Designing an antibody Fv against a transposase IS200-like protein

The target is a transposase IS200-like domain-containing protein from the Microgenomates group.

Target sequence: MKGLKSGAQTRYDLRYHFVWCPRYRKRVLEGEIAHRIEGMIKFAAQVNEWEIYELAVQIDHVHLYIGAAPKWSPSQMMRVIKGGTSKKIREVYPELDEVFWGTNATFWCDGYFVKSAGSVTDKVISEYVKRQKQSYK

Starting binder, with heavy chain (HC) and light chain (LC) each numbered sequentially: VH: EVQLVESGGGLVQPGGSLRLSCSASGFTFSRHIMHWVRQVPGKGLVWISFTHSIVDKIAYADSVRGRFIISRDNAKNTLYLEMNNLRGEDTAVYYCARMWNFSFDWGQGTLVTVSS VL: DIQLTQSPDSLAVSLGERATINCKSSQSLFNSRHQKNALNWYQQRPGQPPRLLIHWASTRKSGVPDRFSGSGFGTDFTLTITSLQAEDVAIYYCQQTLQPPITFGQGTKLEIK

All structures and outcomes here are computed predictions, not measurements.

Step 1. Problem: The swaps are HC lysine 57 to tyrosine and HC phenylalanine 102 to asparagine. Lys57 rests on target Thr103, and Phe102 on target Glu98 and Trp101. Would this variant be predicted to outcompete the starting design? Solution: No, plausibly it would lose, and the start remains the working design. No reliable pose emerges. Small, polar asparagine may cover the tryptophan poorly, though either swap could be responsible.

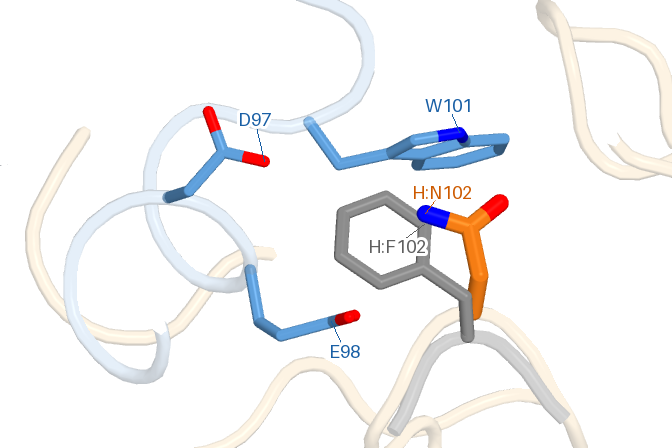
HC phenylalanine 102 to asparagine near target Asp97, Glu98 and Trp101, with the old side chain gray, the new one orange and the target blue. Here and below, any dashes link polar atoms that lie close in one sampled model; some don't hold up in repeat predictions, and the text doesn't count them.

Step 2. Problem: Take HC phenylalanine 50 to arginine, LC proline 100 to methionine and LC isoleucine 102 to leucine. All three old residues touch target Trp101, and the proline also meets target Gly102. Is the predicted binding stronger or weaker? Solution: Weaker, with no dependable pose. Reshaping the tryptophan's nonpolar surroundings while adding a charge may spoil its fit.

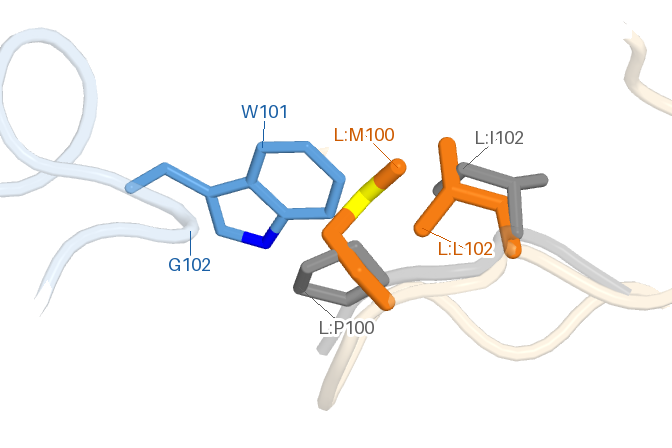
LC proline 100 to methionine and isoleucine 102 to leucine, overlaid on the earlier pose by target Trp101 and Gly102.

Step 3. Problem: HC isoleucine 33 to phenylalanine and HC histidine 52 to tyrosine accompany LC isoleucine 102 to leucine. Both isoleucines contact target Trp101, while His52 hydrogen-bonds to the backbone of target Val99 and Trp101. Do these swaps enhance modelled binding? Solution: No, they reduce it. The binder's placement is uncertain, but two larger aromatic side chains could crowd this spot.

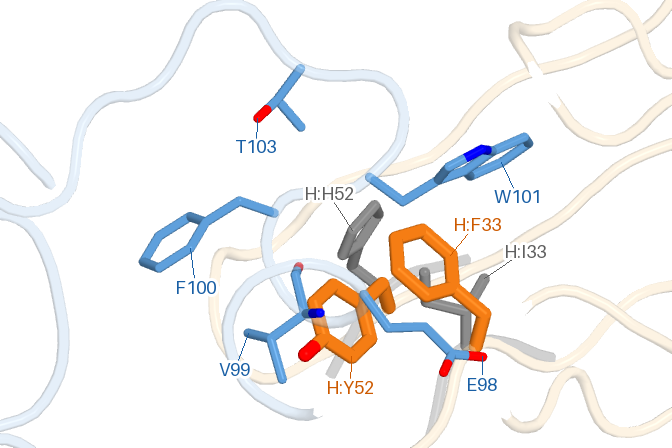
HC histidine 52 to tyrosine and isoleucine 33 to phenylalanine, overlaid on the earlier pose near target Val99 and Trp101.

Step 4. Problem: Consider HC serine 53 to asparagine, HC isoleucine 54 to threonine and LC isoleucine 102 to arginine. Ser53 has no lasting contact, Ile54 lies against target Arg25 and Val99, and Ile102 against target Trp101. Is this expected to be a better binder? Solution: No, a worse one, with no trustworthy pose. Trading two isoleucines for polar or charged residues probably sacrifices hydrophobic contact.

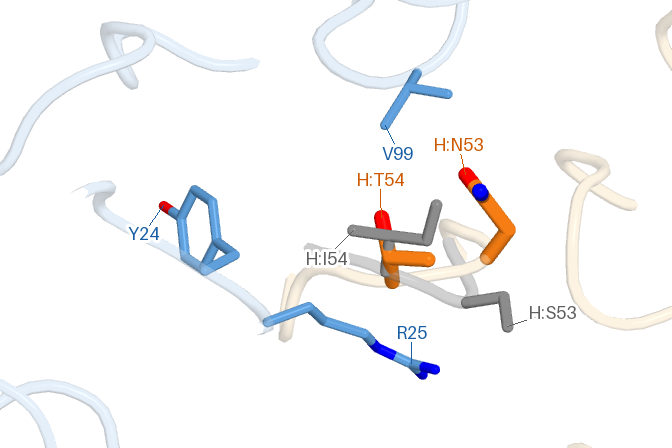
HC isoleucine 54 to threonine and serine 53 to asparagine, overlaid on the earlier pose by target Tyr24, Arg25 and Val99.

Step 5. Problem: The swaps are HC valine 55 to glutamine, LC arginine 33 to aspartate and LC leucine 98 to proline. Val55 touches target Tyr24. Arg33 forms a salt bridge with target Asp97 but also lies against the like-charged target Arg90. Leu98 hydrogen-bonds through its backbone to target Trp101. Does the predicted association become less stable? Solution: Yes, and the pose is unresolved. Aspartate may repel Asp97, and proline could distort the CDR-L3 backbone.

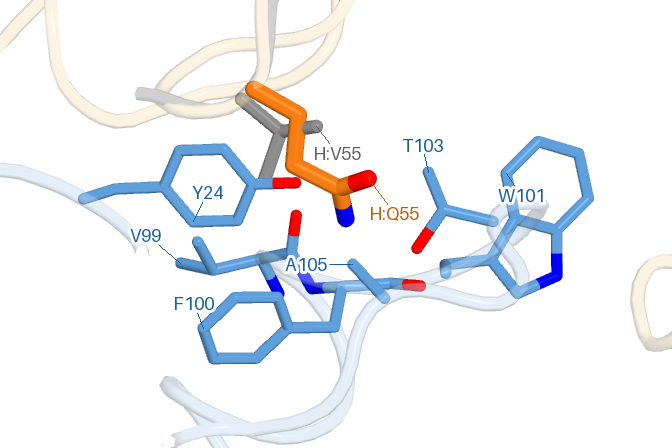
HC valine 55 to glutamine, overlaid on the earlier pose near target Tyr24, Val99 and Trp101.

Step 6. Problem: HC methionine 99 to valine comes with HC phenylalanine 102 to histidine. Both old CDR-H3 residues press on target Glu98 and Trp101. Would the variant be expected to outcompete the working design? Solution: No, it would plausibly lose, so the start still stands. No firm pose appears. Shorter valine and more polar histidine may leave the tryptophan less well enclosed.

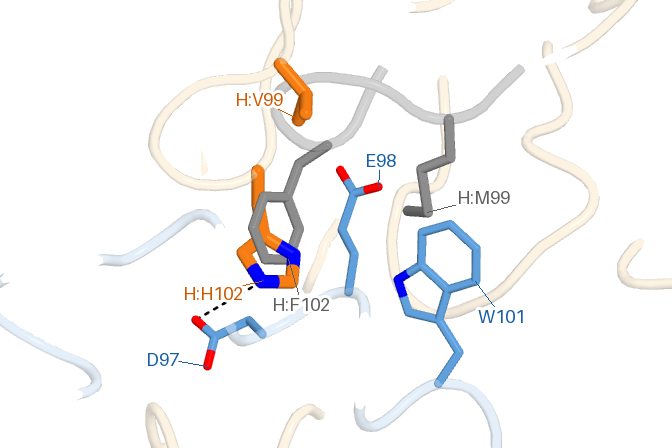
HC phenylalanine 102 to histidine and methionine 99 to valine beside target Asp97, Glu98 and Trp101.

Step 7. Problem: Take HC arginine 31 to asparagine and HC histidine 52 to alanine. Arg31, in CDR-H1, has no stable contact. His52, in CDR-H2, bonds to the backbone of target Val99 and Trp101. Is the modelled binding stronger or weaker? Solution: Much stronger, and both swaps enter the working design. The binder shifts. Asn31 hydrogen-bonds to the backbone of target Val92, touches target Tyr93 and pairs backbone to backbone with target Glu95, which Ala52 also contacts. HC His32 gains target Pro94, and HC Ile33 moves to target Glu95 and Val99. HC Ile33 and His35 leave target Trp101, and HC Ile54 leaves target Val99. The smaller side chains may let the loops settle around Glu95, though neither swap can be credited alone.

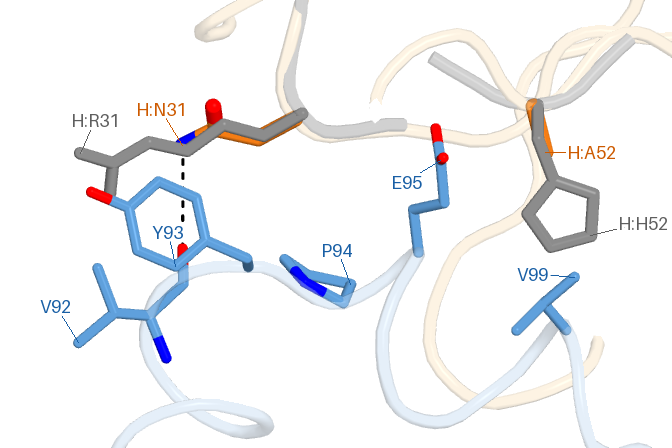
HC histidine 52 to alanine and arginine 31 to asparagine, with the old binder overlaid on the variant's pose by target Val92, Tyr93 and Glu95.

Step 8. Problem: HC methionine 99 to glutamate joins LC arginine 33 to lysine and LC proline 100 to leucine. Met99 touches target Glu98 and Trp101, and Pro100 touches the same tryptophan. Arg33, still near target Arg90, now bonds to the backbone of target Asp97, Trp101, Thr103 and Ala105 while keeping its salt bridge. Is predicted binding enhanced? Solution: No, it is sharply reduced, with no reliable pose. Glutamate may repel Glu98, and lysine keeps arginine's charge without its broad array of hydrogen-bond donors.

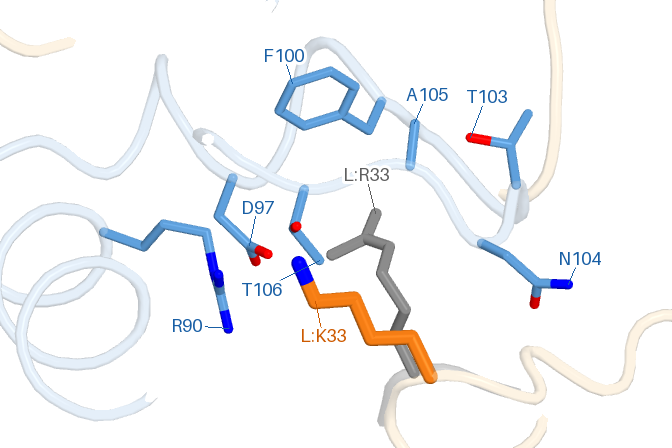
LC arginine 33 to lysine, overlaid on the earlier pose near target Arg90, Asp97, Thr103 and Ala105.

Step 9. Problem: Consider HC asparagine 31 to tyrosine, HC aspartate 56 to asparagine and LC leucine 98 to valine. Asn31 contacts target Val92, Tyr93 and Glu95, and Asp56 touches target Lys26. Leu98 rests on target Gly102, with a hydrogen bond between their backbones. Do these swaps make a better binder in the prediction? Solution: Yes, and all three are carried forward. Tyr31 hydrogen-bonds to target Glu32, lies against it and target Val92 and Tyr93, and keeps the backbone bond to target Glu95. Asn56 has no steady partner, and Val98 retains only the backbone bond. LC Arg33 gains target Phe100 but loses its bond to target Ala105, and HC Val55 leaves target Val99. Tyrosine's ring and hydroxyl are the likeliest source of the gain, although it is not tested alone.

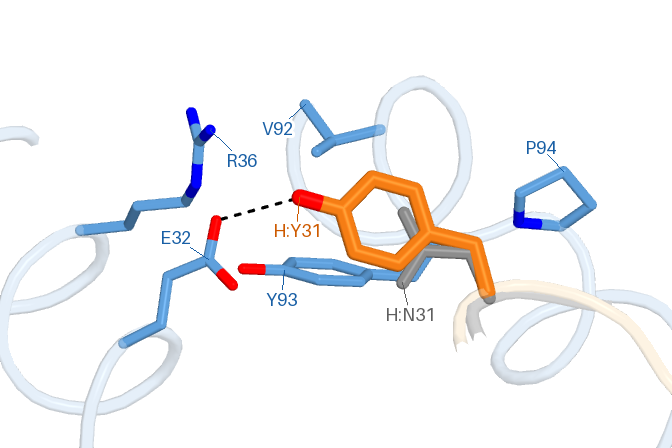
HC asparagine 31 to tyrosine among target Glu32, Arg36, Val92, Tyr93 and Pro94.

Step 10. Problem: The swaps are HC tyrosine 31 to arginine, HC phenylalanine 102 to tyrosine and LC valine 98 to leucine. Tyr31 contacts target Glu32, Val92, Tyr93 and Glu95. Phe102 touches target Asp97, Glu98 and Trp101, and Val98 bonds to the backbone of target Gly102. Is the computed association less stable? Solution: Yes, far less, and the pose is uncertain. Arginine probably forfeits the ring's contacts, and the added hydroxyl at HC 102 may not fit. Leucine is a less likely cause, since earlier working designs carry it.

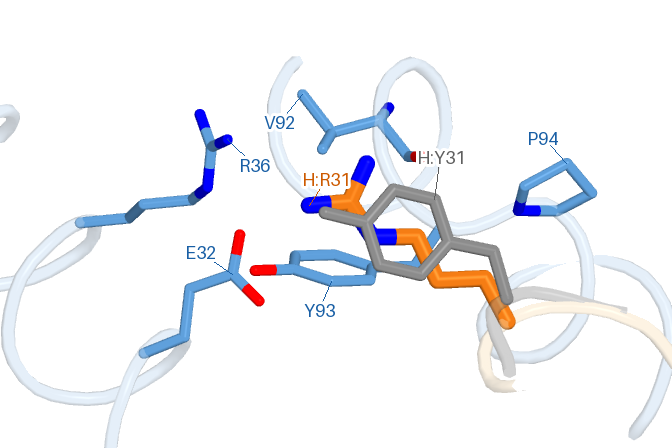
HC tyrosine 31 to arginine, overlaid on the earlier pose by target Glu32, Val92 and Tyr93.

Step 11. Problem: Take LC valine 98 to isoleucine and LC isoleucine 102 to threonine, both in CDR-L3. Val98 pairs with the backbone of target Gly102, and Ile102 touches target Trp101. Would the variant be predicted to outcompete the working design? Solution: No, plausibly it would lose by a wide margin. Thr102 still meets the tryptophan, but Ile98 only grazes it and lacks the backbone bond. The binder shifts, and HC Tyr31 exchanges target Glu32, Val92 and Tyr93 for packing on target Ile33 and Glu95. Modest light-chain changes thus seem able to dislodge distant heavy-chain contacts.

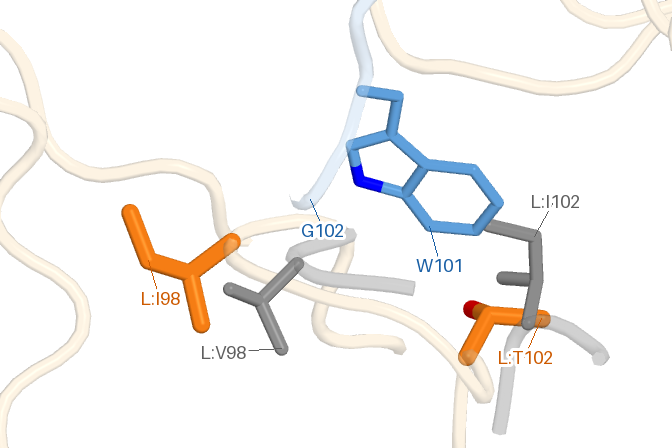
LC valine 98 to isoleucine and isoleucine 102 to threonine beside target Trp101 and Gly102.

Step 12. Problem: HC alanine 52 to arginine accompanies LC serine 32 to alanine and LC isoleucine 102 to methionine. Ala52 touches target Glu95, Ser32 hydrogen-bonds to target Asn104, and Ile102 contacts target Trp101. Is the expected binding stronger or weaker? Solution: Far weaker, with no dependable pose. Arginine may be too bulky here despite the nearby acids, and Ala32 lacks serine's hydroxyl.

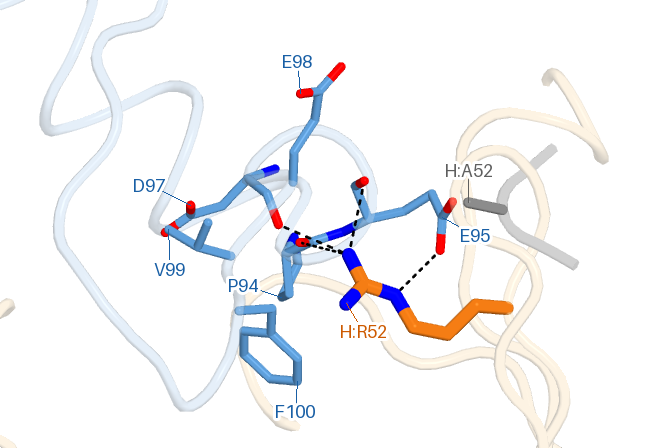
HC alanine 52 to arginine near target Glu95, Asp97, Glu98 and Val99.

Step 13. Problem: Consider HC phenylalanine 102 to arginine and LC arginine 33 to aspartate. Phe102 touches target Asp97, Glu98 and Trp101. Arg33 forms a salt bridge with target Asp97 and bonds to the backbone of target Asp97, Phe100, Trp101 and Thr103. Do these swaps enhance predicted binding? Solution: No, they greatly reduce it. Arg102 bonds to target Glu98 and touches target Phe100 but gives up Asp97 and Trp101. Asp33 merely rests on target Asn104 and Ala105, while LC Asn31 and Val98 lose their bonds to the target backbone. Losing both the hydrogen-bond network and the aromatic packing likely explains the drop.

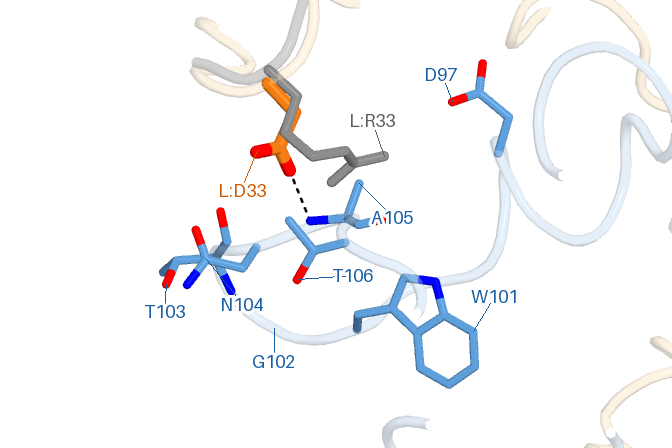
LC arginine 33 to aspartate near target Asp97, Trp101, Asn104 and Ala105.

Step 14. Problem: The swaps are HC asparagine 56 to aspartate, HC phenylalanine 102 to glycine and LC proline 100 to leucine. Asn56 has no regular contact. Phe102 and Pro100 both touch target Trp101, and Phe102 also meets target Asp97 and Glu98. Is this modelled as a better binder? Solution: No, a much worse one, with no trustworthy pose. Glycine probably leaves a gap beside the tryptophan, and leucine may reshape CDR-L3.

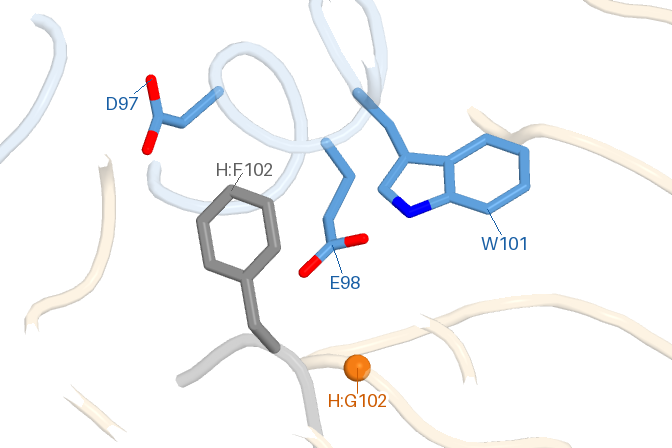
HC phenylalanine 102 to glycine beside target Asp97, Glu98 and Trp101.

The best design comes from step 9. It carries HC Tyr31, Ala52 and Asn56 with LC Val98, has a confidently modelled interface, and is predicted to bind far better than the start.

Final sequence: VH: EVQLVESGGGLVQPGGSLRLSCSASGFTFSYHIMHWVRQVPGKGLVWISFTASIVNKIAYADSVRGRFIISRDNAKNTLYLEMNNLRGEDTAVYYCARMWNFSFDWGQGTLVTVSS VL: DIQLTQSPDSLAVSLGERATINCKSSQSLFNSRHQKNALNWYQQRPGQPPRLLIHWASTRKSGVPDRFSGSGFGTDFTLTITSLQAEDVAIYYCQQTVQPPITFGQGTKLEIK

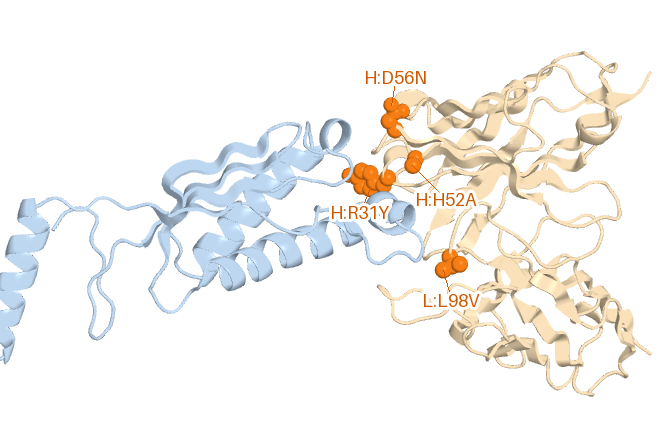
The whole final complex, with the target pale blue, the binder pale orange and side chains that differ from the start as orange spheres.

The predictions favor a binder that grips the target from Val92 to Asn104, though every step combines swaps, so preferences at single positions are inferences. Target Trp101 appears to want nonpolar neighbours: HC Phe50, Met99 and Phe102, and LC Pro100 and Ile102. The acidic target Asp97 and the backbone just beyond it suit arginine at LC 33, while LC Ser32 bonds to target Asn104 and LC Val98 preserves the backbone pairing with target Gly102.

On the heavy chain, the predictions favor tyrosine at 31 to reach target Glu32, Val92 and Tyr93, and a small residue at 52, which may let the backbone of HC 53 to 55 bond to target Glu95. They disfavor bulk at HC 52, acids at HC 99 or LC 33, and changes to the residues surrounding target Trp101, even conservative ones.